Engineer: How does a nanobody grip a site where hydrophobic side chains and exposed helix backbone lie between an arginine and a glutamate? The target is a DUF2511 domain-containing protein from Streptomyces.

Target sequence: MRTTTPGAAVAAALLLALTTTACTEEEPENEPLPVSSRDFPDGQWPFTVDAGNLTCEEVSVGTALLLEVGGTTYVLNGPATILAEEMGWERMHLIWADDPADSRNKIPTTAVENYAKEHC

Starting nanobody: QVKLEESGGGLVQAGRSLRLSCAASEHLDSDYIVGWFRQAPGKERESVAVIALEFDFISYADSVKGRFTISRDNAKKTLYLQMNSLKPEDTAVYYCAARRVLNREPISWGQGTQVTVSS

Co-folded model of the target and the binder:
Amino acid sequence: MRTTTPGAAVAAALLLALTTTACTEEEPENEPLPVSSRDFPDGQWPFTVDAGNLTCEEVSVGTALLLEVGGTTYVLNGPATILAEEMGWERMHLIWADDPADSRNKIPTTAVENYAKEHC
Amino acid sequence: QVKLEESGGGLVQAGRSLRLSCAASEHLDSDYIVGWFRQAPGKERESVAVIALEFDFISYADSVKGRFTISRDNAKKTLYLQMNSLKPEDTAVYYCAARRVLNREPISWGQGTQVTVSS
Repeated sequence: MRTTTPGAAVAAALLLALTTTACTEEEPENEPLPVSSRDFPDGQWPFTVDAGNLTCEEVSVGTALLLEVGGTTYVLNGPATILAEEMGWERMHLIWADDPADSRNKIPTTAVENYAKEHC
Repeated sequence: QVKLEESGGGLVQAGRSLRLSCAASEHLDSDYIVGWFRQAPGKERESVAVIALEFDFISYADSVKGRFTISRDNAKKTLYLQMNSLKPEDTAVYYCAARRVLNREPISWGQGTQVTVSS
């Protein structure tokens, strides 16, 4: 009846020369996410522009959802709207498309909000 | 500028309720952010509850969440603050405020209504 066998011998594990950049907490919420009308089902792209950069920013009142088009940043939700003046952001109304079935309504932002949840 | 007039303040015992009203001189369209602010003696004015009208987005200060409810009646051009389970620390002058999203004009303030909560 034999006793237990020792595990794998680790020869003198010398210091691994890792490049020691300490992992800093980056701000991933500011990384732009390119989006275009082709990323959405027909009728669910709510903008009068064809493409832009989607960003999510944590602010004191929630998560601000933003679309950057050229040099202009547009607010896409309530948290962003509250900060628009302070941040120099523009109203979504300027790029918010009318519902082609009823011009009294805007195309809902639901698809863009759900897309942001999955990719921000 | 829109004119705002608060009413409904007063002296109330802790644990009780008050409803504040804010009458606006004109209809506030979706270009407005509206809300309630308060200032206790010796403190800075602070946000209590706001609505960004374009998205119907409501935000409350943490200290009032679950106790206070902001609402509005567009037909009456009136903004409300229902204040339940009042505490002595809610004692302040309460202000109604309105501004456009891109606030190119000064924020419109009401004159304020005193709320005093006794132990």

Analyst: It has to cover the nonpolar surface while accommodating both charges. All binding effects described here are computed from predicted structures, not measured in a laboratory. Numbering runs sequentially along each chain, without an antibody scheme.

Engineer: Take V to A at position 101 and L to I at position 102, in the binder's CDR3. V101 touches target T81 and R91, and L102 touches target A84 and R91.

Analyst: The design badly underperforms the start in silico, with no reliable binding pose. Shortening one side chain and rebranching its neighbour may loosen the fit around target R91. The start remains the baseline.

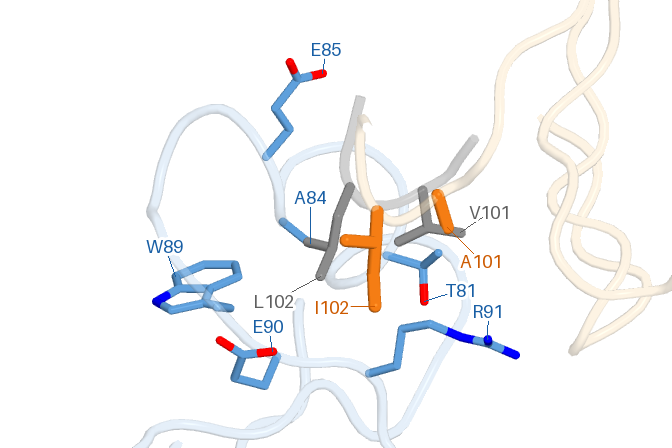
V to A at position 101 and L to I at position 102 near target T81, A84 and R91, with old side chains gray, new ones orange and target residues blue. Here and below, any dashes link polar atoms that lie close in one sampled model; the text counts only contacts that most of the models share.

Engineer: What about A to N at position 52 and F to L at position 57, in CDR2? A52 meets target T81, while F57 covers target V61, G78, P79 and I82.

Analyst: The pair is predicted to be very damaging, and the nanobody's placement becomes uncertain. Asparagine may bury an unpartnered amide, while leucine lacks the ring's broad face.

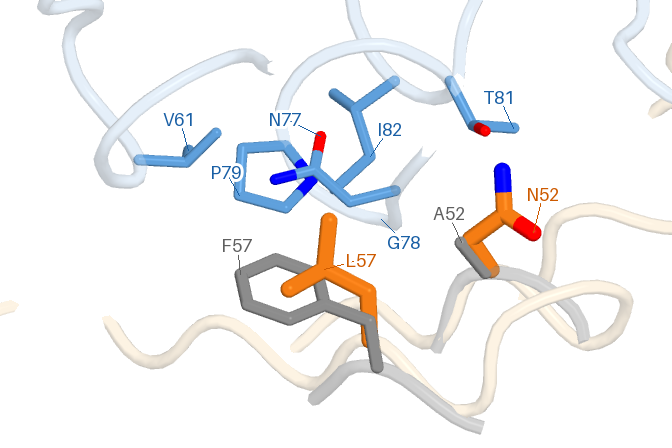
A to N at position 52 and F to L at position 57, overlaid near target G78, T81 and I82.

Engineer: And I to Y at position 33, in CDR1, with F to R at position 57? I33 rests against target T81 and I82, beside F57's patch.

Analyst: The modelled interaction gets much weaker, with no convincing arrangement. Tyrosine may crowd the helix, and arginine brings charge to a largely nonpolar surface.

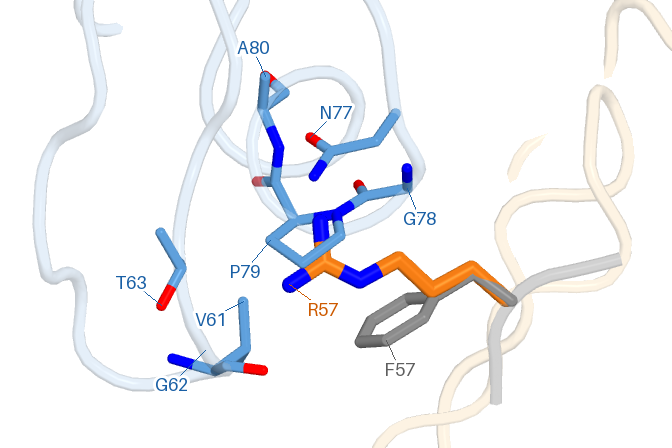
F to R at position 57, overlaid near target V61, G78 and P79.

Engineer: Consider S to E at position 30, in CDR1, and N to K at position 103, in CDR3. S30 grazes target R91, and N103 contacts target E85, hydrogen-bonding through its own backbone.

Analyst: This underperforms severely in silico. Both new charges look complementary to the target, but there is no dependable pose to explain the loss.

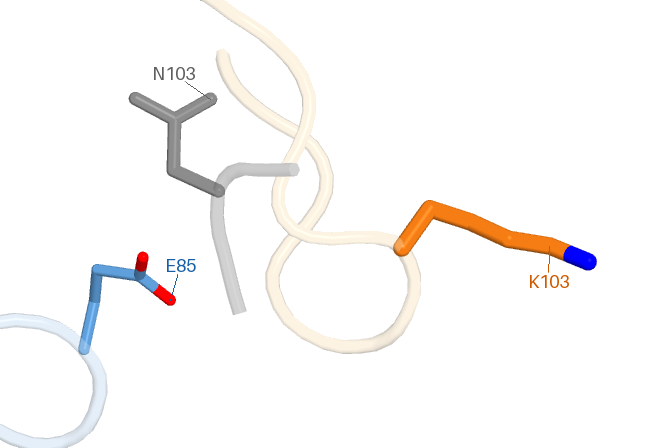
N to K at position 103, overlaid near target E85.

Engineer: What of D to H at position 31 with N to S at position 103? D31, in CDR1, forms a salt bridge with target R91, and N103 meets target E85.

Analyst: They are predicted to be highly damaging, leaving the complex unresolved. Losing the carboxylate that pairs with arginine is a plausible cause, though serine may contribute.

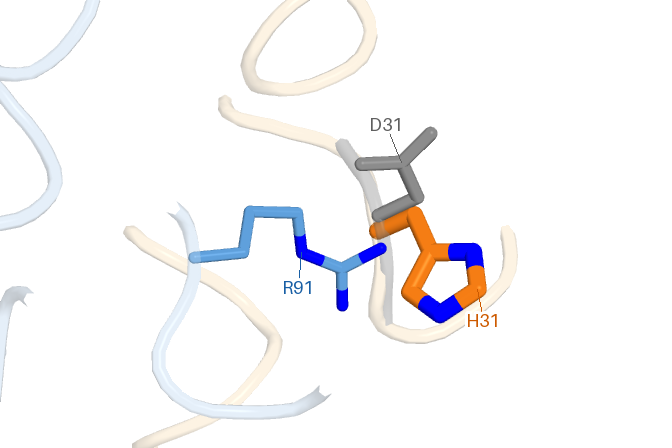
D to H at position 31, overlaid near target R91.

Engineer: How about R to S at position 99 and V to P at position 101, both in CDR3? R99 hydrogen-bonds to the backbone of target I82, and V101 lies against target T81 and R91.

Analyst: The modelled interaction gets far weaker, and no clear pose emerges. Serine probably cannot reach that backbone, and proline may distort the loop.

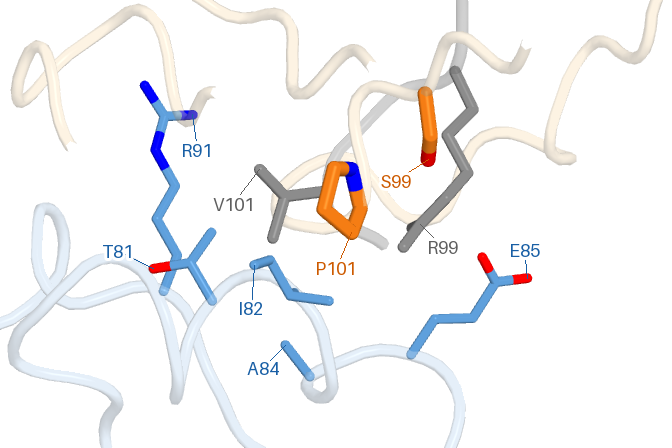
R to S at position 99 and V to P at position 101 near target T81, I82 and R91.

Engineer: Take S to G at position 30 and V to Y at position 101. Both old residues border target R91, and V101 also meets target T81.

Analyst: In silico, this underperforms by a wide margin. G30 still grazes target R91, while Y101 adds target V75 and A84 and a backbone hydrogen bond with E85. Binder F55 also gains target V75. However, D31 loses its salt bridge, and binder E54 and F55 leave target W96. The larger ring may win local contacts by displacing more useful ones.

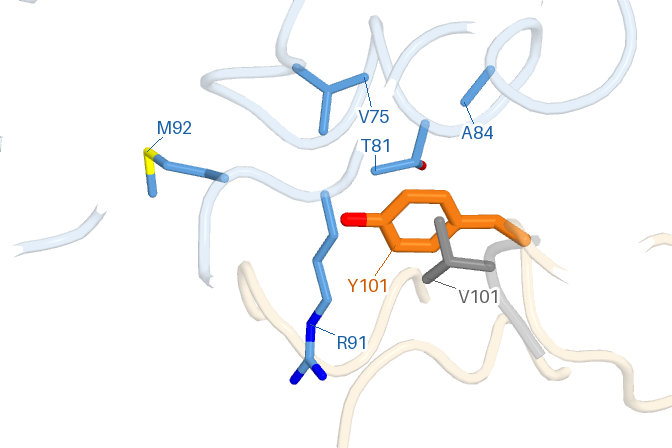
V to Y at position 101 near target V75, T81, A84 and R91.

Engineer: What about F to S at position 57 and N to S at position 103? F57 covers the patch around target P79, and N103 contacts target E85.

Analyst: That is predicted to be very damaging. The binding geometry is uncertain, but serine probably leaves the nonpolar patch uncovered.

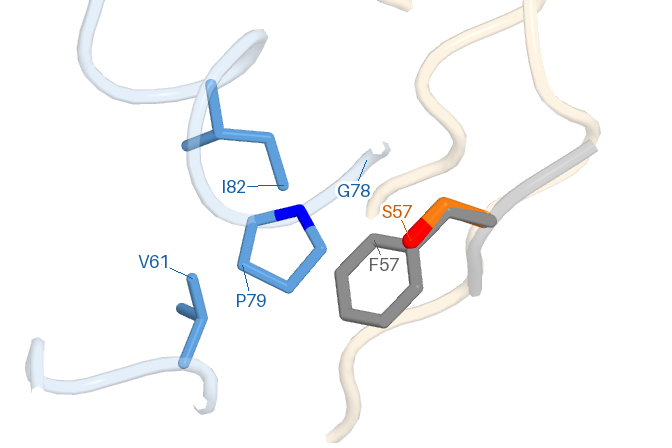
F to S at position 57, overlaid near target V61, P79 and I82.

Engineer: And A to V at position 52 with F to D at position 55, both in CDR2? A52 touches target T81, while F55 nestles among target L76, N77, G78, T81, M92 and W96.

Analyst: The modelled interaction weakens sharply, with no trustworthy placement. Burying a carboxylate where an aromatic ring sat is likely costly, although this design cannot separate the mutations.

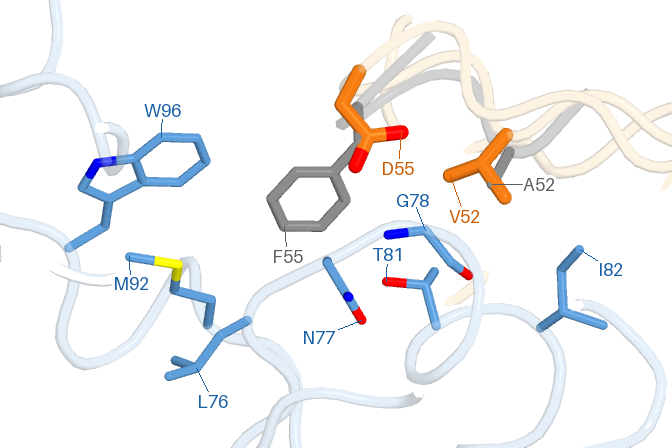
A to V at position 52 and F to D at position 55, overlaid near target T81, M92 and W96.

Engineer: Consider I to L at position 33 and N to D at position 103. I33 contacts target T81 and I82, and N103 contacts target E85.

Analyst: The design greatly underperforms in silico and finds no settled pose. Leucine's branching may fit the helix poorly, or aspartate may repel the glutamate in this setting.

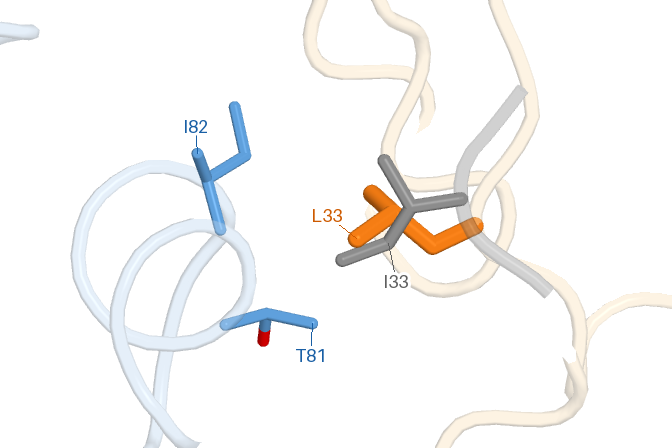
I to L at position 33 near target T81 and I82.

Engineer: What about S to D at position 30 with A to V at position 52? S30 skims target R91, and A52 meets target T81.

Analyst: This outperforms the baseline in silico, so both mutations carry forward. V52 contacts target G78, T81 and I82, although binder F55 loses target W96. D30 only grazes target R91. Valine probably fills spare room, and aspartate may add longer-range attraction. The result also points to D55 as the problem in the earlier V52 design.

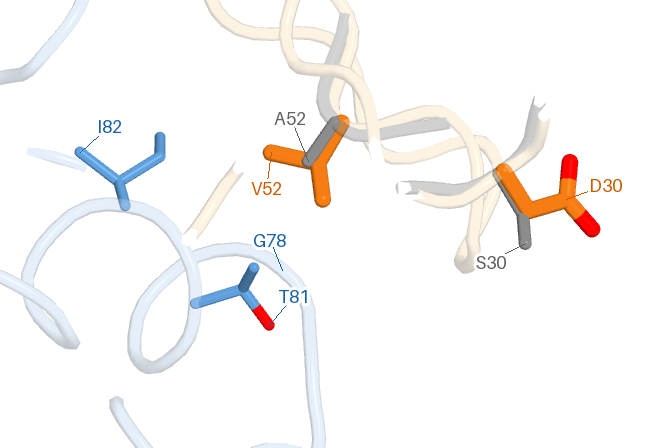
S to D at position 30 and A to V at position 52, overlaid with target G78, T81 and I82.

Engineer: Take N to D at position 103 and I to V at position 107. In this baseline, neither CDR3 residue touches the target consistently.

Analyst: The pair is predicted to be advantageous and joins the baseline. D103 just brushes target E85, and V107 has no steady contact. Binder R104 takes over a salt bridge to E85 from binder R99, while F57 loses target V61. The benefit may come indirectly, through loop rearrangement. D103's earlier poor showing therefore probably reflects L33 or the different background.

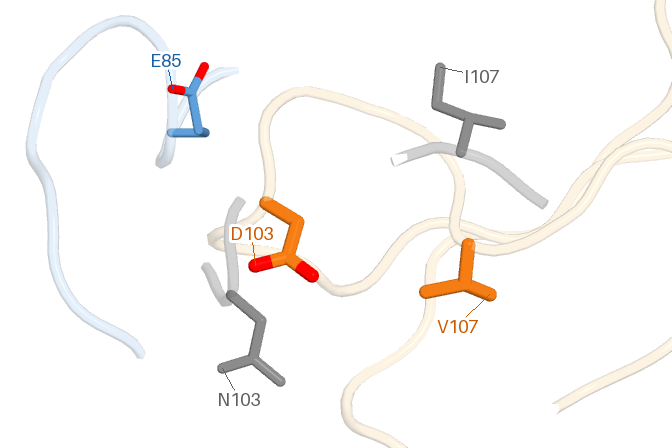
N to D at position 103 and I to V at position 107, overlaid with target E85.

Engineer: How about I to W at position 33 and F to M at position 57? I33 now touches target T81, and F57 covers target G78, P79 and I82.

Analyst: The modelled interaction becomes much weaker, without a credible pose. Tryptophan may be too bulky, and flexible methionine may replace a flat ring poorly.

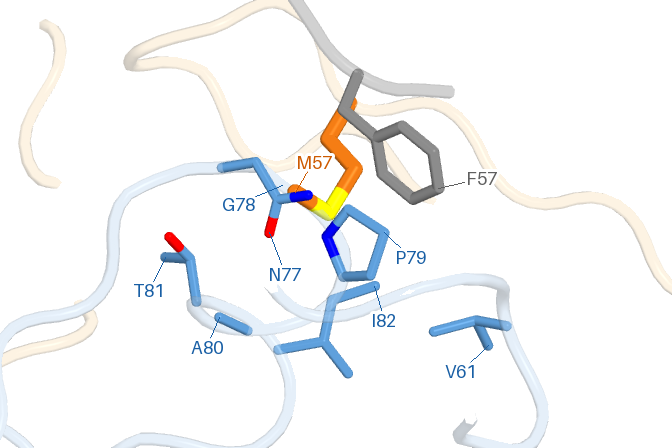
F to M at position 57, overlaid near target G78, P79 and I82.

Engineer: And F to Y at position 57 with V to I at position 101? F57 covers that same patch, and V101 meets target T81 and R91.

Analyst: These small changes are predicted to be very damaging. Both residues keep their contacts, and Y57 adds a hydrogen bond to target V61's backbone. Yet binder E54 and R104 lose their salt bridges to target R91 and E85, respectively, and D31 sits less snugly against R91. The extra bulk may shift the binder enough to separate those charge pairs.

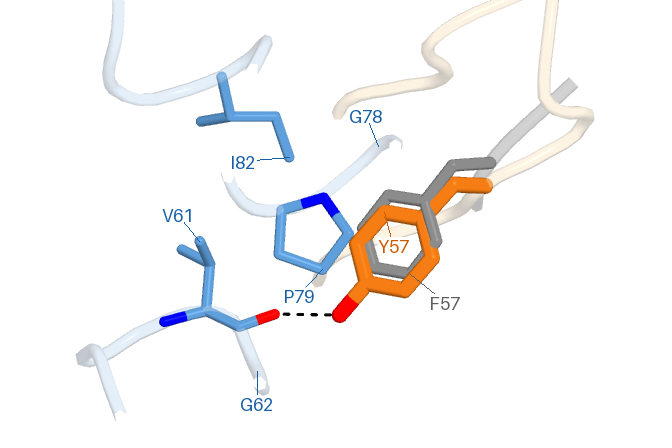
F to Y at position 57 near target V61, P79 and I82.

Engineer: Consider F to L at position 55 and F to W at position 57. F55 touches target L76, N77, G78 and M92, next to F57's patch around target P79.

Analyst: They are predicted to be tolerated, with about the same result, so the baseline stays. L55 contacts target N77 and W96, W57 keeps the patch and adds target V61, and V52 loses target G78. The larger ring may offset the smaller leucine.

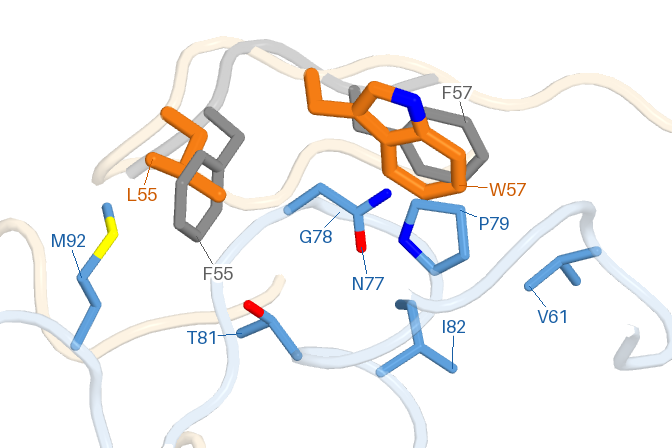
F to L at position 55 and F to W at position 57 near target V61, N77 and P79.

Engineer: What of F to L at position 57 with R to F at position 99? F57 lies over target G78, P79 and I82, and R99 hydrogen-bonds to that isoleucine's backbone.

Analyst: The design underperforms heavily in silico, and its placement is unreliable. Phenylalanine's side chain cannot donate that hydrogen bond, and leucine probably covers less of the helix.

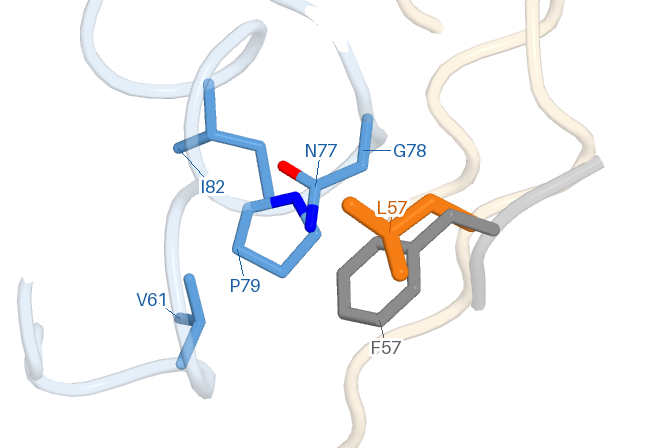
F to L at position 57, overlaid near target G78, P79 and I82.

Engineer: Which design is best overall?

Analyst: The one carrying S to D at position 30, A to V at position 52, N to D at position 103 and I to V at position 107. It far outperforms the start in silico, with a confidently predicted interface.

Final sequence: QVKLEESGGGLVQAGRSLRLSCAASEHLDDDYIVGWFRQAPGKERESVAVIVLEFDFISYADSVKGRFTISRDNAKKTLYLQMNSLKPEDTAVYYCAARRVLDREPVSWGQGTQVTVSS

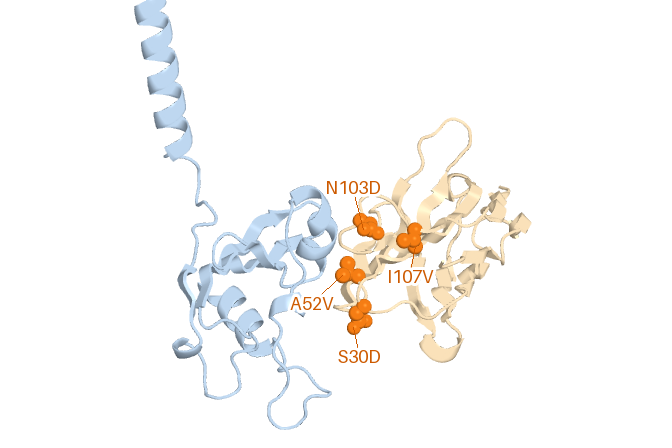
The final complex, with the target pale blue, the binder pale orange and side chains that differ from the start as orange spheres.

Engineer: So what does this target want from a binder?

Analyst: The predictions favor compact hydrophobic residues against the target helix around T81, supplied by binder I33, V52, V101 and L102. Beside them, they favor a hydrophobic residue at 55 and an aromatic at 57, either two phenylalanines or leucine paired with tryptophan. Around this core, binder D31 and E54 pair with target R91, binder R104 pairs with target E85, and binder R99 hydrogen-bonds to the helix backbone.

Because the mutations come in pairs, individual preferences remain inferences. Still, the predictions argue against charged or small polar residues at 55 and 57, extra bulk at 33 and 101, and new contacts that come at the cost of the salt bridges.